Side-chain changes in a nanobody designed against ThiS

Target, the sulfur carrier protein ThiS from Bacteroidota: MHVIVNQQAMELPDSASVPDLLSALQINSIKGIALAVNDQIVRREHWNDFRFSSNDNILIIKATQGG

Starting nanobody: QVQLVESGGGLVQAGGSLRLSCAASGRTSGILMVGWFRQAPGKEREIVGAIISRSDSTYYADSVRGRVTISRDYAQNTVYLQMNSLKPEDTAVYYCAAIATVRDPETGRDVNKDYWGQGTQVTVSS

Predicted complex (target, then binder):
Amino acid sequence: MHVIVNQQAMELPDSASVPDLLSALQINSIKGIALAVNDQIVRREHWNDFRFSSNDNILIIKATQGG
Amino acid sequence: QVQLVESGGGLVQAGGSLRLSCAASGRTSGILMVGWFRQAPGKEREIVGAIISRSDSTYYADSVRGRVTISRDYAQNTVYLQMNSLKPEDTAVYYCAAIATVRDPETGRDVNKDYWGQGTQVTVSS
Repeated sequence: MHVIVNQQAMELPDSASVPDLLSALQINSIKGIALAVNDQIVRREHWNDFRFSSNDNILIIKATQGG
Repeated sequence: QVQLVESGGGLVQAGGSLRLSCAASGRTSGILMVGWFRQAPGKEREIVGAIISRSDSTYYADSVRGRVTISRDYAQNTVYLQMNSLKPEDTAVYYCAAIATVRDPETGRDVNKDYWGQGTQVTVSS
């Protein structure tokens, strides 16, 4: 299925979870991540249960090395 | 382009409170999400919390849940981090960051970019 991550199109498996998204983005550290789907924060406690839908708009802020 | 400036840091005794401010300027209408992060000496930068501009939906990391509140002043383009019941382990440099939609001048297309402030030091004494 097709989703939009930070304004860029991306392919995910059908019924992908948040861990599937993070794996596809090669994100290994979850401490520094805020995730929103369609303008709603998805809290970390719901990541395993949350499933993306086609054309979801996904925003990610992730901590990186200092600027 | 978006500029972010943090303020409000300082020295506080354990159990005390501080309110940090993140003032945004420039093309602030494109800001989609603002996050607060912190980095303690010798540790990775970690998220503290975030707020979505359109919905005011908030997120707080487990390490601070129940002790911090993120709010914002729409008229002044400022996001606040209210911290209560501070502990020595909260000692860190605190940064605000934003994802904002900006026009890429080479392609003419909108892209999301992250912007970071310079940081404000919070020191919690025991």

The site centred on two target strands, Ile33–Ala36 and Leu59–Lys62, flanked by loops bearing Asn6, Gln7 and Asp39–Arg43. In the starting model, the binder's CDR1 and framework lay against the strands, CDR2 met the Asp39 loop, and CDR3 reached target Asn6, Gln7, Ile60 and Ile61. Residues were numbered sequentially along each chain, not by an antibody scheme.

All structures and binding outcomes were computed, not measured. Every substitution was in the binder, and each mutant was built from and compared with the incumbent, the best design up to that point.

1. The Ile52→Val/Ser55→Tyr mutant was predicted to bind about as well as the starting design. In CDR2, the shorter Val52 kept target Asp39 and Ile41 but no longer reached Ala36. Tyr55 packed against Asp39, where serine had hydrogen-bonded to the backbone, possibly an even exchange. Neither substitution was kept.

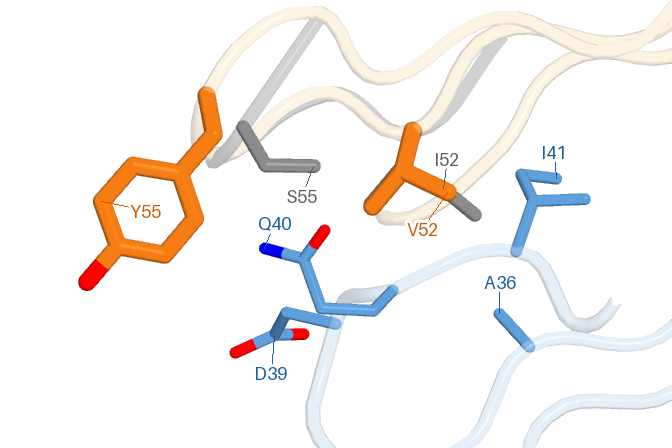
Ile52→Val/Ser55→Tyr beside target Ala36, Asp39, Gln40 and Ile41, with old side chains gray, new ones orange and target residues blue. Here and below, any dashes link polar atoms that lie close in one sampled model; some don't hold up in repeat predictions, and the text doesn't count them.

2. With Tyr59→Ile/Asp110→Glu, the computed verdict for binding was essentially no change. Ile59 in CDR2 lay against target Ile41 and Arg43 as tyrosine had, suggesting that an aliphatic group could serve there. Either acid at CDR3 position 110 only grazed target Gln7. The incumbent stayed.

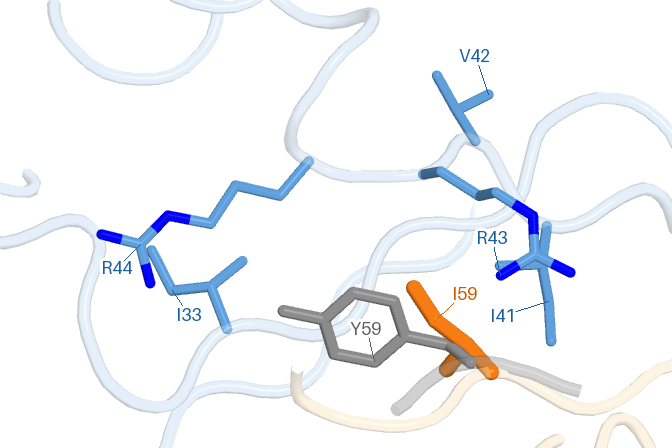
Tyr59→Ile near target Ile33, Ile41, Val42, Arg43 and Arg44.

3. Ser57→Arg/Asn112→His was roughly neutral for predicted binding. Arg57 in CDR2 traded serine's hydrogen bond to the target Ile41 backbone for one to Gln40. His112 in CDR3 still rested on target Asn6 and Gln7 but lost the hydrogen bond to Gln7, which therefore looked dispensable. The pair was dropped.

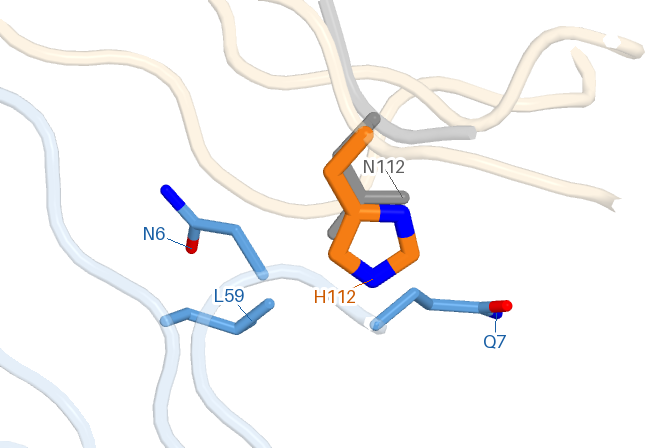
Asn112→His near target Asn6, Gln7 and Leu59.

4. The Ile99→Leu/Val111→Ile mutant was expected to bind better. In CDR3, Ile99 had packed against target Ile60 and Ile61, whereas Leu99 spanned Asn6, Leu59 and Ile61. Framework Trp116 also gained contact with target Ile61. Branching farther from the backbone may have suited this largely nonpolar surface. Position 111 only brushed target Gln7 before and after, making Leu99 the likelier contributor, though it was not tested alone. This became the incumbent.

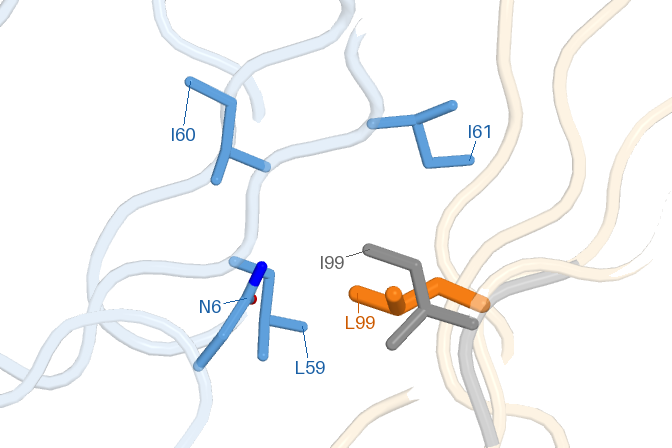
Ile99→Leu near target Asn6, Leu59, Ile60 and Ile61.

5. For Arg54→Lys/Tyr59→Phe, the modelled verdict was little change in binding. Lys54 in CDR2 preserved the packing and salt bridge with target Asp39, so either cation seemed adequate. Phe59, lacking the hydroxyl, held on to target Ile41 but lost Arg43. The incumbent stood.

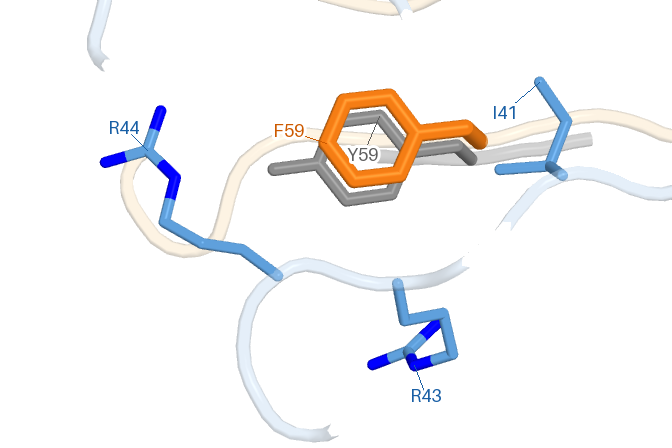
Tyr59→Phe near target Ile41, Arg43 and Arg44.

6. Ile52→Gln/Leu99→Phe was a large loss for predicted binding. The mutant could not be placed reliably on the target, so its contacts were unknown. Ile52 had covered target Ala36, Asp39 and Ile41, and Leu99 had covered Asn6, Leu59 and Ile61. A polar amide at the first patch or a bulky ring at the second could have been responsible. Both were discarded.

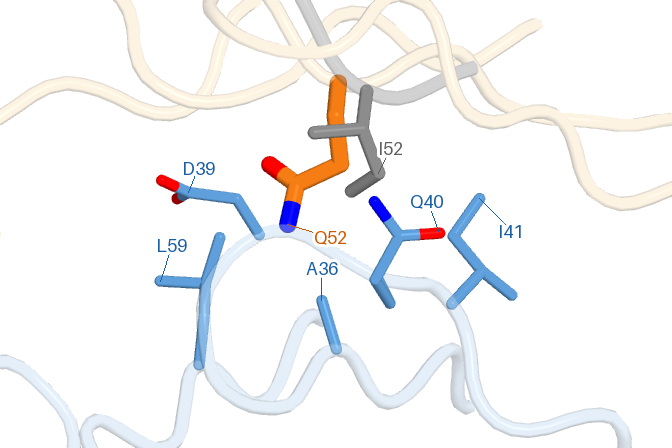
Ile52→Gln near target Ala36, Asp39, Gln40, Ile41 and Leu59.

7. The Gly35→Arg/Ser57→Thr mutant was predicted to be far less able to bind, and no trustworthy arrangement of the complex emerged. Gly35 in CDR1 had sat just within reach of target Ile61, while Ser57 lightly touched Asp39–Ile41 in the incumbent. Since position 57 had accepted arginine earlier, a long charged chain forced against Ile61 from position 35 was the stronger suspect. Neither was retained.

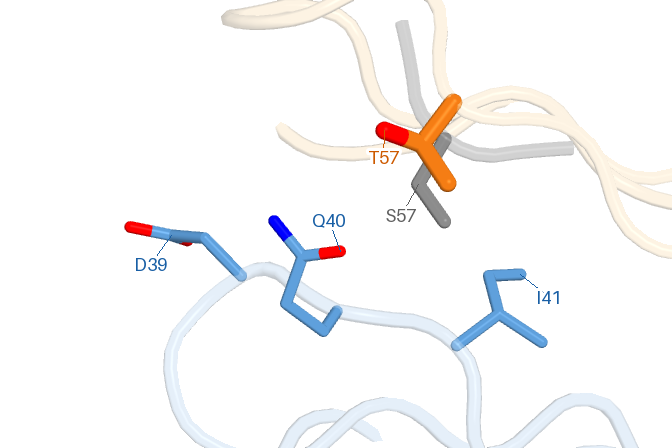
Ser57→Thr, laid onto the earlier design's pose, near target Asp39, Gln40 and Ile41.

8. With Tyr59→Trp/Ala98→Pro, the computed verdict was severe impairment. The binding geometry was again too uncertain to read. Tyr59 had packed against target Ile41 and Arg43, and Ala98 in CDR3 had skimmed Ile61. The indole may have been too large, or proline may have distorted the base of CDR3. The incumbent remained.

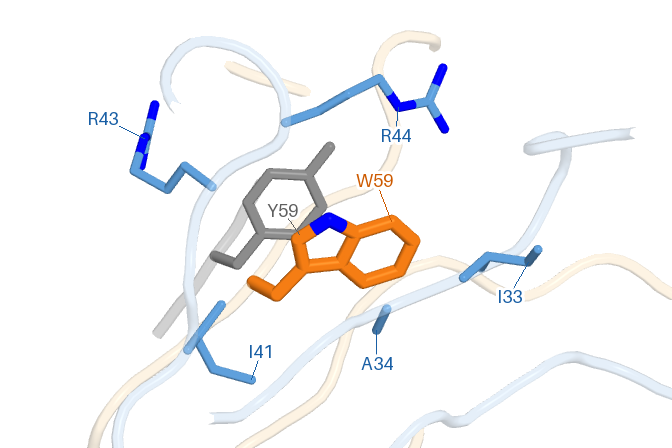
Tyr59→Trp near target Ile33, Ala34, Ile41, Arg43 and Arg44.

9. Ser57→His/Ile111→Thr was about neutral for modelled binding. His57 stayed at the margin of target Asp39–Ile41, and position 111 shifted from grazing target Gln7 to grazing Asn6 and Gln8. Such slight contact probably explained the tolerance, although binder Arg45 lost a backbone hydrogen bond to target Gln65. The pair was not carried forward.

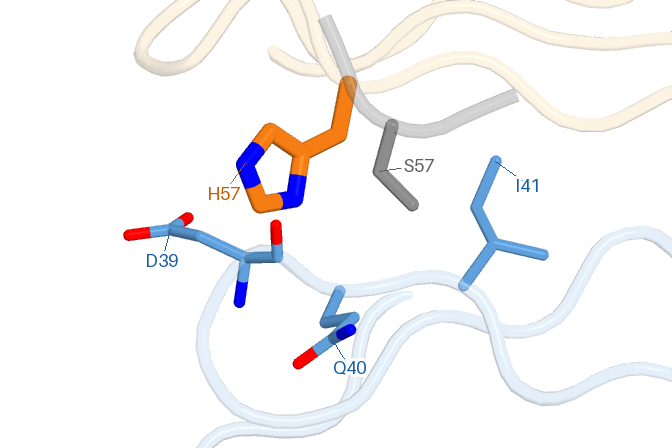
Ser57→His near target Asp39, Gln40 and Ile41.

10. The Ile52→Val/Arg54→Lys mutant was predicted to be better able to bind. Val52 gave up target Ala36 but kept Asp39 and Ile41, and Lys54 maintained the Asp39 salt bridge. Binder Ser55, Phe37 and Ile47 gained packing against target Asp39, Lys62 and Gly32, respectively, while a few other contacts lapsed. Smaller side chains may have let the binder settle differently, but each had appeared in a neutral pair, and the contacts did not clearly explain the gain. This became the incumbent.

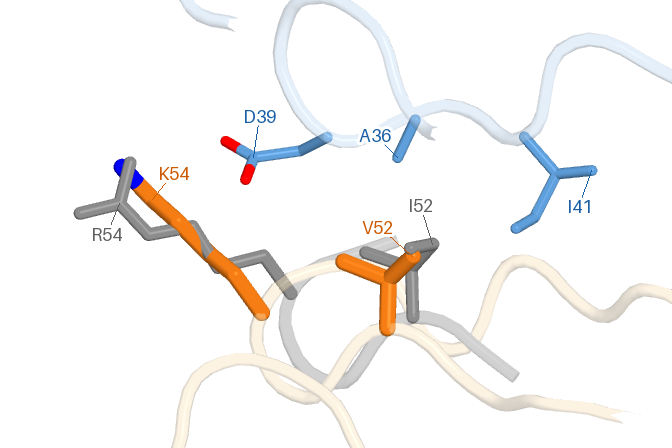
Ile52→Val/Arg54→Lys near target Ala36, Asp39 and Ile41.

11. For Gly35→Asp/Asp110→Pro, the modelled verdict was heavy impairment. Asp35 pressed against target Ile61, which glycine had scarcely reached, plausibly burying a carboxylate against hydrocarbon. Pro110 remained peripheral to target Gln7 but could have altered the shape of CDR3. The mutant was set aside.

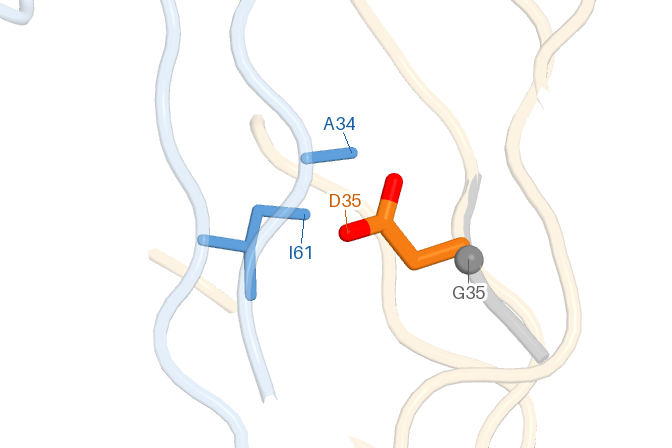
Gly35→Asp near target Ala34 and Ile61.

12. Tyr59→Ile/Leu99→Pro was a major loss for computed binding. In this incumbent, Tyr59 packed against target Ala34 and Ile41 and hydrogen-bonded to Arg44, whereas Ile59 touched only Ile41 and Arg43. Pro99 met target Ile61 but abandoned leucine's contacts with Asn6 and Leu59. The salt bridge from binder Arg65 to target Glu45 also disappeared. Ile59 had been tolerated in mutant 2, which pointed toward the proline, although the background differed. Neither was kept.

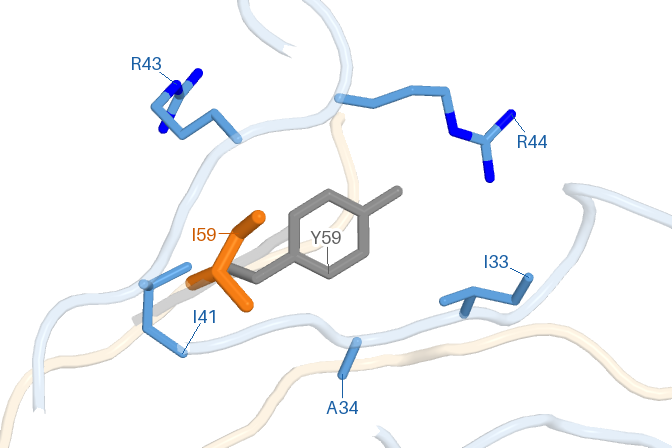
Tyr59→Ile near target Ile33, Ala34, Ile41, Arg43 and Arg44.

13. The Val52→Ile/Leu99→Gln mutant was expected to bind far less well. Ile52 regained target Ala36. Gln99 hydrogen-bonded to the target Ile60 backbone but lost the packing against Asn6 and Leu59. Because earlier incumbents had carried Ile52, the likelier explanation was that a polar bond poorly replaced leucine's nonpolar fit. The incumbent was unchanged.

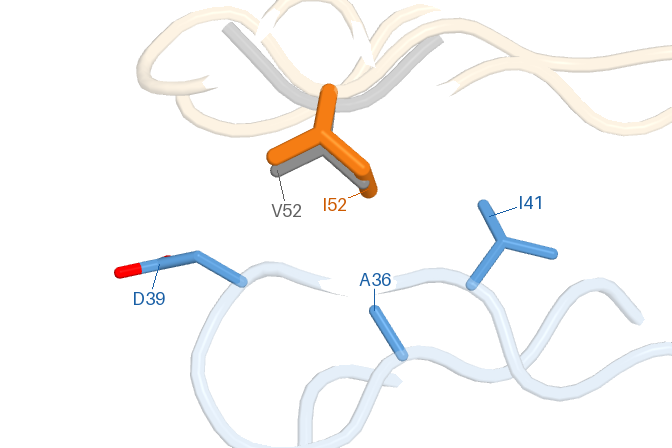
Val52→Ile near target Ala36, Asp39 and Ile41.

14. With Leu32→Lys/Asn112→Ala, the predicted verdict for binding was improvement. Lys32 in CDR1 packed against target Leu59 as leucine had, presumably through its methylene chain. Ala112 stayed against target Asn6 and Gln7, while the hydrogen bonds to Gln7 from binder positions 112 and 101 were both lost. No new contact accounted for the gain, and neither substitution could be credited separately. This became the incumbent.

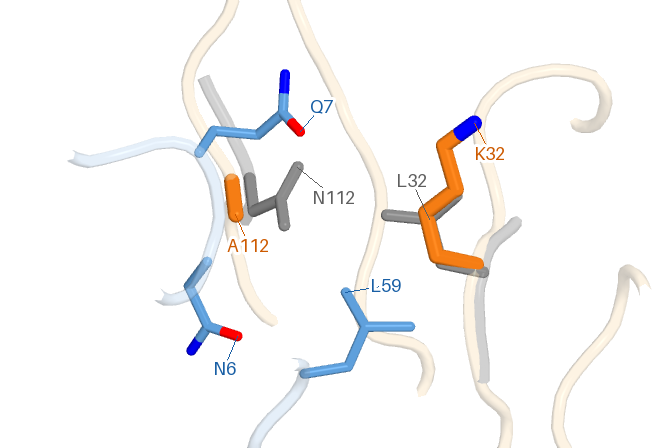
Leu32→Lys/Asn112→Ala near target Asn6, Gln7 and Leu59.

15. Ala97→Ile/Ala98→Met was a loss for predicted binding. Both CDR3 alanines had lain at the edge of target Ile61. Ile97 now packed against it, while Met98 made no consistent target contact. The extra bulk may have disturbed the base of the loop, though the contacts showed no clear cause. The alanines were retained.

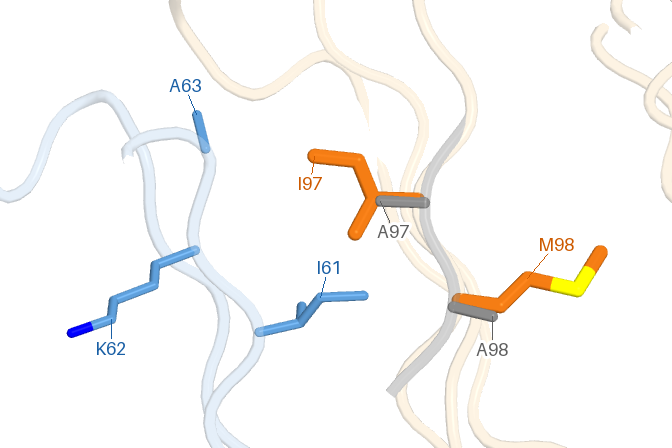
Ala97→Ile/Ala98→Met near target Ile61, Lys62 and Ala63.

16. The Gly35→Phe/Ala50→Leu mutant was predicted to be much less able to bind. Both original residues had only skirted the target strands. Phe35 packed against target Ala34 and Ile61, and Leu50 in CDR2 against Ile41. However, binder Met33 lost Ala34 and Ile61 while gaining target Leu59, and binder Ile47 lost target Gly32. The larger side chains seemed to displace existing packing, and both were dropped.

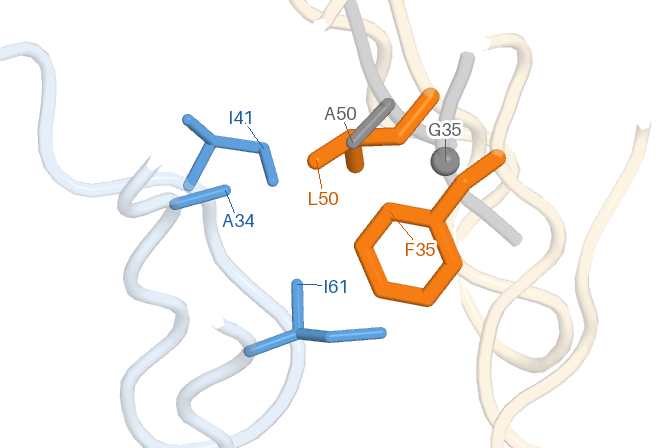
Gly35→Phe/Ala50→Leu near target Ala34, Ile41 and Ile61.

The best design overall was mutant 14, predicted to bind far better than the start, with a confidently modelled interface. It carried Leu32→Lys/Ile52→Val/Arg54→Lys/Ile99→Leu/Val111→Ile/Asn112→Ala.

Final nanobody: QVQLVESGGGLVQAGGSLRLSCAASGRTSGIKMVGWFRQAPGKEREIVGAIVSKSDSTYYADSVRGRVTISRDYAQNTVYLQMNSLKPEDTAVYYCAALATVRDPETGRDIAKDYWGQGTQVTVSS

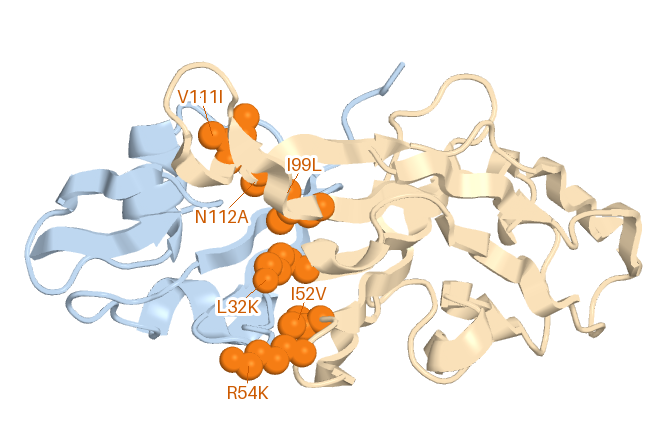
The final complex, with the target pale blue, the binder pale orange and side chains that differ from the start as orange spheres.

The predictions favored close nonpolar packing over the target strands. Binder Met33, Phe37, Ile47 and Trp116 together covered target Gly32–Ala34 and Ile61–Ala63, with a backbone hydrogen bond from Ile47 to target Lys31. Leucine was preferred at binder position 99, against target Asn6 and Leu59. Beside it, Lys32 and Ala112 were favored as a pair, and hydrogen bonds to target Gln7 appeared unnecessary.

At the target's Asp39 loop, the predictions favored a compact aliphatic residue at binder position 52 and a cation at 54, although the final Lys54 packed against Asp39 without a salt bridge. Binder Ser55 and Ser57 hydrogen-bonded to the loop's backbone, Tyr59 linked target Ala34, Ile41 and Arg44, and Arg65 paired with target Glu45. Binder positions 55, 57 and 111 accepted varied side chains, and 59 also tolerated isoleucine or phenylalanine in earlier backgrounds.

The predictions argued against bulk or charge at binder Gly35, larger residues at Ala50, Ala97 and Ala98, proline in CDR3, and glutamine or phenylalanine at 99. These warnings were inferred from paired substitutions, but they suggested that residues facing target Ile61 with little contact were often best left small.